Side chains at the interface of a minibinder and a PALP domain protein

Our target is a tryptophan synthase beta chain-like PALP domain-containing protein: MQESLRAFPRLHNSLVPTPVHRLDGLSDTYSANIYCKRDDLTGFGFGGNKTRKLDFLLADALDQGCDTLIAIGANQSNFCRVAASYGVWGGMEVHLVLGGNRCENPTGNLRVDHLLGVTCHHVDSPDWDNWACEAEGLEKRLTASGKKVYRMPVGGSTPRGALGYVDAFSEIIADHSSLAVEFDAVIHASSSAGTQAGLIVGKAISGWQGQVIGVSVAKPQDEFRQDVLDLARATAVQMDAVVDPSSIVVDDGYIGEGYAARTAGCREAVEMFARRFGVFLDYVYTGKAAAALIDYLRKGRFAQGANVLFIHTGGNIELFE

We start from this 63-residue minibinder: SKKLIRQIQKTTLLTKLTTRLIEEIIKNTKRVKEGTTTPEEYERSILRQKILITMIKNTAKLP

Co-folded model of the target and the binder:
């Protein structure tokens, strides 16, 4: 796994390996071993799973001779915040294409984007296709002015970006040794497919037999499962690996009324993690994934004594939106 | 055979990164000489050069 990654330029801005600790109260209640991998603590640019992706994405941009970045997302995008942080650090001219209105008093991620001093282009549409169209037009204009542009899709979910979570899977394998356990399942929030695609490729390379469970926060299972499979296969080609389609497990049962719409289970999970463990989730991503974890335990999804890894993918800056 | 493939990949990456670094130095020097840079663009170029140097060093250390 690590030898195959050596073919790809990468940065080391993420604070890795990330810690793993047991969630004792939750584990004891359900006679299981529930662990939290703290990918919220990757540090750079306020941390989160996108730092692992941007270690590869920014290095790729530099390897291609680019001087300008375009990142795409909603006004509260974690990817855009991390991309802007990496671009500023990396000597890039940064442009964010943001779905949502201009805001005089920005909060959360958008406040950080303003503090970073990058150029924000607001698109008054919830439609990701309109965001992508605007970004393509922007790229054409910047290229015509002599810039060398690296345009990244929503979430940085390309085969290059997914390598960040192939690398994270090598850490998960090492965590087996450190904890003297073998995980039966890995659970994470899933939106743009890049995190799950990388983990699935890591599973394929390592031969690990447990489940990677992606809790969708936006897309229905059938559509999103295909997105994950397509990205995992494209990522696997870069790694000379083969993905088994049956390894893609997506659960859409915790979306509620839609993306960013809070659910009772999500509110419960966010409150429980804060009050029981001092761990801050968010109401959009990790709170929904944790709601699934809690429901799985209540319904006896895992055998007694099972070892389950919850990946905290960050995004908790949303609490200050 | 796998060792040879890894050495070819390493050499290819080193060559490409070195080319990018040389291109960046030449472009930045030219902008300064012609008076077509800004302090901000100059600093961005220096940052890219430093990161490219780090990437080259890290790649060269690979077995």
């Amino acid at each position: 796994m690590q030898e195959s990654l050596r073919a790809f330029p990468r940065l080391h801005n993420s604070l890795v390996p990330t810690p793993v600790h047991r969630l004792d109260g939750l584990s004891d209640t359900y006679s299981a071993n529930i662990y939290c991998k703290r990918d919220d603590l990757t540090g750079f640019g306020f941390g989160g799973n996108k730092t692992r992706k941007l270690d590869f994405l920014l290095a790729d941009a530099l390897d291609q001779g680019c001087d300008t970045l375009i990142a795409i997302g909603a006004n509260q995008s974690n990817f855009c915040r991390v991309a802007a942080s990496y671009g500023v650090w990396g000597g890039m001219e940064v442009h964010l294409v943001l779905g949502g209105n201009r805001c005089e008093n920005p909060t959360g991620n958008l406040r950080v984007d303003h503090l970073l001093g990058v150029t924000c282009h607001h698109v008054d549409s919830p439609d990701w296709d309109n965001w992508a169209c605007e970004a393509e037009g922007l790229e054409k204009r910047l290229t015509a002015s002599g810039k060398k542009v690296y345009r990244m899709p929503v979430g940085g979910s390309t085969p290059r970006g997914a390598l960040g979570y192939v690398d994270a899977f090598s850490e998960i394998i090492a965590d087996h040794s450190s904890l003297a356990v073998e995980f039966d399942a890995v659970i994470h929030a899933s939106s743009s497919a890049g995190t799950q695609a990388g983990l699935i490729v890591g599973k394929a390379i390592s031969g690990w037999q447990g489940q990677v469970i992606g809790v969708s926060v936006a897309k229905p299972q059938d559509e999103f499962r295909q997105d994950v499979l397509d990205l995992a296969r494209a990522t696997a080609v870069q790694m000379d690996a083969v993905v088994d389609p049956s390894s893609i497990v997506v659960d859409d049962g915790y979306i509620g009324e839609g993306y960013a719409a809070r659910t009772a289970g999500c509110r419960e999970a966010v409150e429980m993690f804060a009050r029981r463990f001092g761990v801050f989730l968010d109401y959009v991503y990790t709170g929904k994934a944790a709601a699934a974890l809690i429901d799985y335990l209540r319904k006896g999804r895992f055998a007694q004594g099972a070892n389950v890894l919850f990946i905290h993918t960050g995004g908790n800056i949303e609490l200050f939106e | 055979s796998k060792k040879l493939i890894r050495q070819i990949q390493k050499t290819t990456l080193l060559t490409k990164l070195t080319t990018r670094l040389i291109e960046e130095i030449i472009k930045n020097t030219k902008r300064v000489k012609e008076g077509t840079t800004t302090p901000e663009e100059y600093e961005r170029s220096i940052l890219r050069q430093k990161i490219l140097i780090t990437m080259i060093k890290n790649t060269a250390k690979l077995p």

On the target, the site includes a loop around Pro9 and Leu11, a helix bearing Ala59, Leu62 and Asp63, and the stretch from Val88 to Glu93. The binder's first helix gathers Lys16, Leu17 and Arg20 around target Asp63. Its second sets Ile51, Leu52 and Met55 against target Leu62, and Arg44, Leu47 and Arg48 against target Gly91. All the structures and binding effects we discuss are computed, not measured. We compare each mutant with the working design, meaning the best one so far.

We begin with I51E+P63G, and what follows is a large impairment in predicted binding. Binder Ile51 ordinarily rests on target Leu62, Trp89 and Gly90, and the terminal Pro63 on target Arg6. The mutant cannot be placed reliably. Putting a carboxylate in a nonpolar patch is a plausible cause, though we cannot separate it from losing the proline.

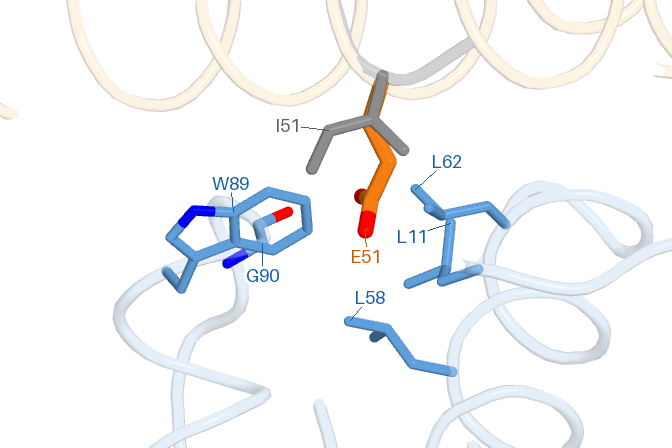
I51E laid onto the earlier pose, with the old side chain gray, the new one orange, and target residues including Leu62, Trp89 and Gly90 blue. Dashes in these pictures mark polar contacts in a single prediction; the text goes by what most predictions agree on, which may be fewer bonds.

With Q9N+L47A, the binder is predicted to fall far short of the working design. Gln9 in the first helix only grazes target Ala7, while Leu47 in the second covers target Gly91. Alanine may leave that surface uncovered, but no dependable pose emerges to tell us.

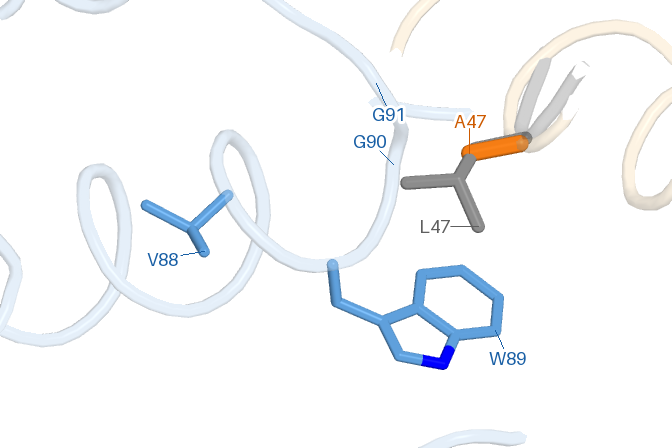
L47A beside target Val88, Trp89, Gly90 and Gly91.

The computed outcome of L17R+R48L is a large loss in binding. In the working design, Leu17 lies against target Asp63, and Arg48 runs along target Leu62 and Asp67 and hydrogen-bonds to the Gly91 backbone. A leucine side chain cannot make that bond, which may help explain why the mutant's placement is uncertain.

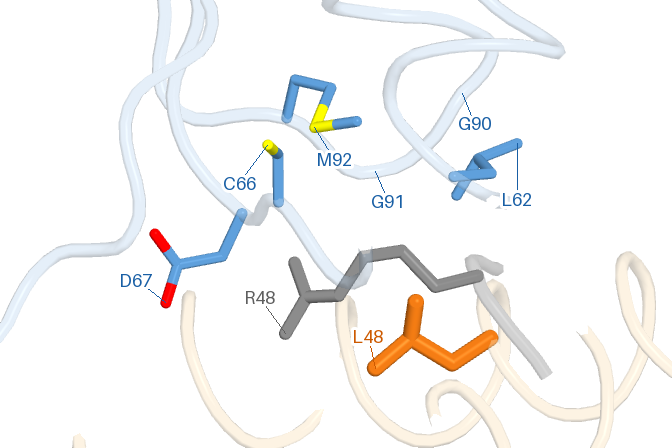
R48L laid onto the earlier pose, near target Leu62, Asp67 and Gly91.

Set against the working design, K50R+M55I is predicted to bind far better. Both substitutions lie in the second helix, where neither lysine nor arginine at position 50 keeps in touch with the target. Met55 contacts target Leu11, Ala59 and Leu62, and Ile55 trades Leu62 for Pro9. Binder Ile51 meanwhile gains target Leu11 and loses Gly90. A stiffer, branched side chain may fit this nonpolar patch better, although Arg50 could contribute indirectly. We carry both forward.

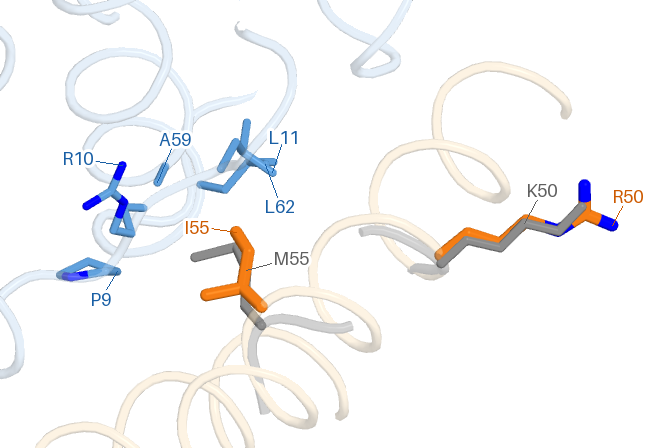
M55I and K50R, with target Pro9, Leu11, Ala59 and Leu62.

With R6W, affinity is expected to increase. Binder Arg6, early in the first helix, forms a salt bridge with target Glu3, whereas tryptophan lies against target Arg6 and Ala7. Binder Leu13 also reaches Ala7, and Pro63 exchanges its packing on target Arg6 for a backbone hydrogen bond. This lone substitution suggests that a broad ring is worth more here than the charge pair. Trp6 joins the working design.

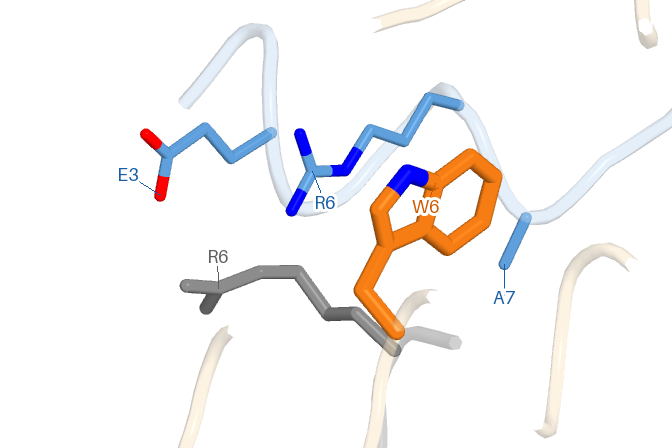
R6W beside target Glu3, Arg6 and Ala7.

The binder next takes R48K+I55R, and modelled binding is badly impaired. Arg48 holds the target's Gly91 backbone, by now also touching Met92, and Ile55 sits among target Pro9, Leu11 and Ala59. We get no trustworthy pose for the mutant. Lysine keeps the charge but lacks arginine's reach and flat hydrogen-bonding group, while Arg55 would bring charge to a nonpolar surface. Either could be responsible.

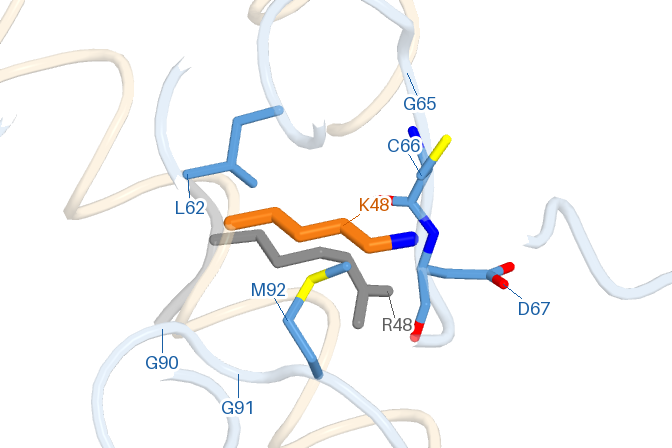
R48K laid onto the earlier pose, near target Leu62, Asp67, Gly91 and Met92.

L47N+R48H underperforms the working design by a wide predicted margin. Both positions let go of target Gly91: Asn47 just brushes target Asp67, and His48 rests on Leu62 and Gly65. The binder shifts, losing its Arg44 salt bridge to target Glu93, its Ile51 contact with Leu62 and its Leu13 contact with Ala7. The original pair thus seems to help position the whole binder.

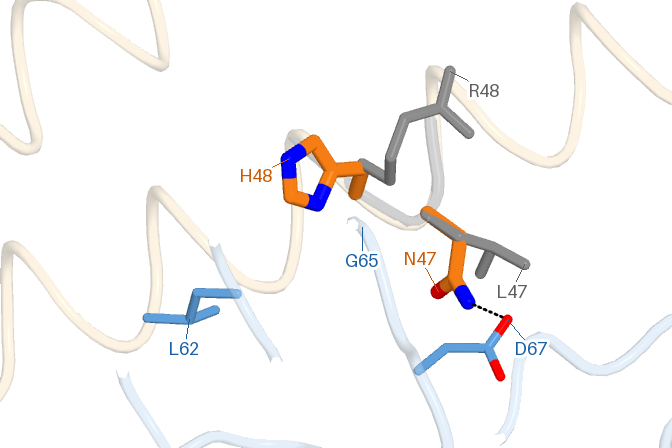
R48H and L47N near target Leu62, Gly65 and Asp67, with the old binder laid onto the new pose.

For W6Y+L52D, the predicted result is a heavy loss of binding. Tyrosine offers a smaller ring where Trp6 meets target Arg6 and Ala7, and aspartate puts a charge where Leu52 meets target Leu62. The latter looks like the harsher mismatch, but without a credible pose that remains an inference.

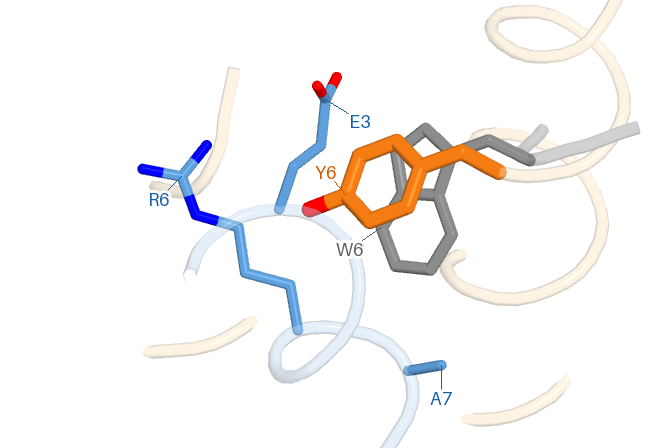
W6Y with target Glu3, Arg6 and Ala7.

Compared with the working design, K16R+L47K comes out better in predicted binding. Arg16 preserves lysine's packing and salt bridge with target Asp63. Lys47 still covers target Gly91 and adds a hydrogen bond to the Val88 backbone, so its carbon chain may stand in for leucine while its amine finds a carbonyl. Binder Ile51 regains target Gly90, though Leu13 leaves Ala7 and binder Lys27 loses a salt bridge to Asp67. We cannot divide the credit, and both substitutions stay.

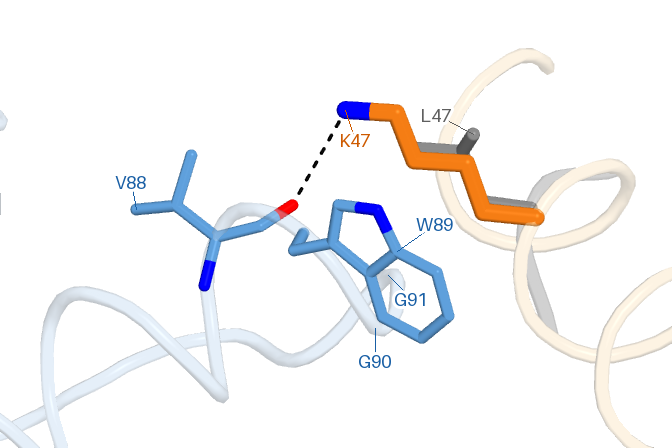
L47K alongside target Val88 through Gly91.

Given K27R+R48Q, affinity is expected to drop sharply. Lys27, in the first helix, only skims target Asp67, and Arg27 finds no lasting partner. Gln48 gives up arginine's packing and its bond to target Gly91, scarcely reaching Gly65, and the binder sits differently. Position 48 has much more to lose, making it the likelier cause.

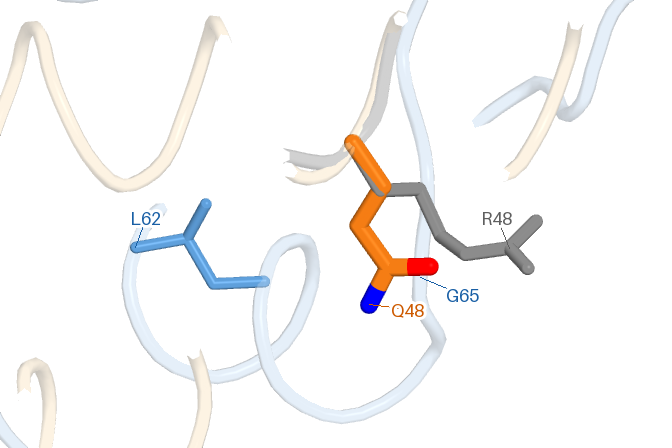
R48Q near target Leu62 and Gly65, with the old binder laid onto the new pose.

Now the binder is changed by L13Y alone, and predicted binding weakens. Leucine and tyrosine both pack against target Pro9 from the first helix, so the contacts do not explain the difference. We keep leucine.

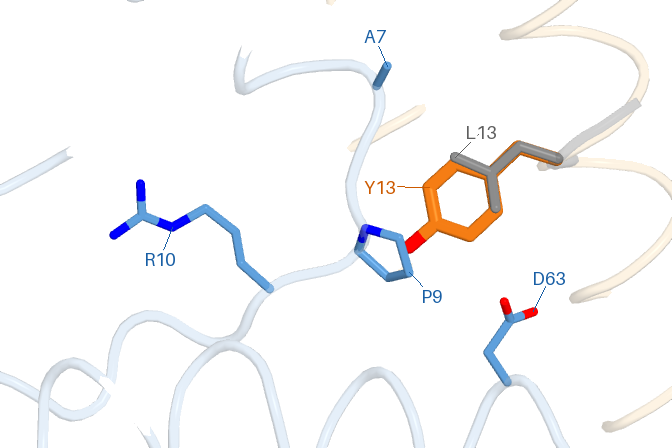
L13Y with target Ala7, Pro9, Arg10 and Asp63.

The L17A+R48M mutant is computed to bind far less well than the working design. Alanine trims the side chain that meets target Asp63. Methionine can mimic the nonpolar stem of Arg48, but not its charge or its bond to target Gly91. No convincing pose appears, which is consistent with packing alone being insufficient there.

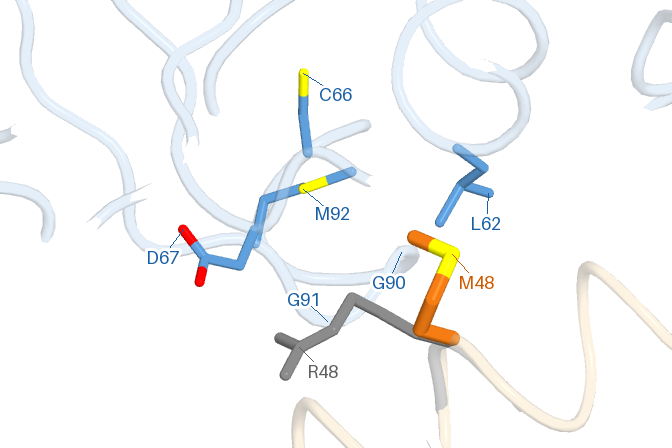
R48M laid onto the earlier pose, near target Leu62, Asp67, Gly91 and Met92.

The outcome of R48Y+N58S is a steep fall in predicted binding. Asn58, late in the second helix, makes only glancing contact with target His12, so suspicion falls on position 48. A rigid ring probably cannot follow arginine's path to target Gly91, though the mutant's pose is unresolved.

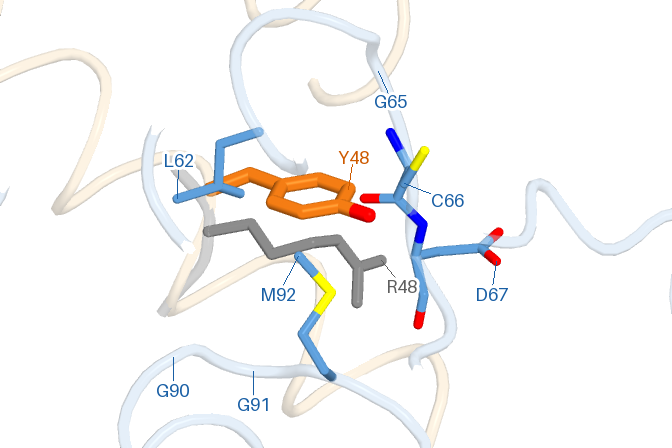
R48Y laid onto the earlier pose, near target Leu62, Asp67 and Gly91.

Against the working design, L17F+K47E is predicted to bind worse. Phe17 keeps leucine's contact with target Asp63 and adds Pro9. Glu47 loses the bond to target Val88 and hardly meets Trp89 and Gly91, plausibly because a carboxylate cannot donate a hydrogen bond to a carbonyl. Binder Leu13 and Lys27 recover target Ala7 and Asp67, but Arg16, Leu52 and Ile55 lose their packing on target Asp63, Leu62 and Pro9, respectively. Either substitution could drive this rearrangement, and neither is kept.

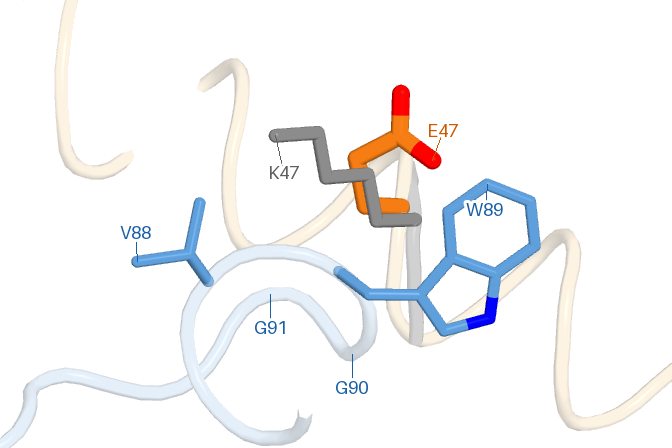
K47E beside target Val88, Trp89, Gly90 and Gly91.

The best design overall therefore carries R6W+K16R+L47K+K50R+M55I. It has a confidently modelled interface and is predicted to bind far better than our starting point.

Here is its sequence: SKKLIWQIQKTTLLTRLTTRLIEEIIKNTKRVKEGTTTPEEYERSIKRQRILITIIKNTAKLP

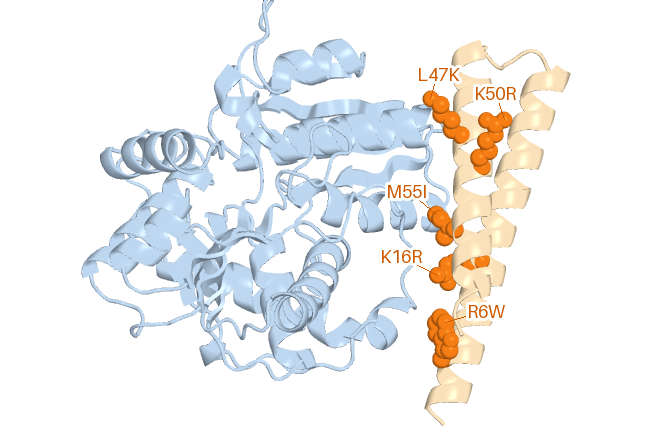
The whole final complex, with the target pale blue, the binder pale orange, and side chains that differ from the start as orange spheres.

So what does this target want? The predictions favor a nonpolar face on the binder's second helix, with Ile51, Leu52 and Ile55 covering the patch around target Leu11, Ala59, Leu62 and Trp89. Beside it, they favor long, positive side chains, Lys47 and Arg48, that hydrogen-bond to the target backbone at Val88 and Gly91. On the first helix, they favor tryptophan at position 6 against target Arg6 and Ala7, and leucine at 13 against Pro9, with Arg16, Leu17 and Arg20 surrounding target Asp63.

They argue against tyrosine at binder position 13 and, with the caution that these substitutions all come paired with another, against charges at 51, 52 or 55 and short or acidic side chains at 47. Under the same caution, they most consistently favor keeping Arg48, since every mutant that replaces it, even with lysine, is predicted to bind far worse.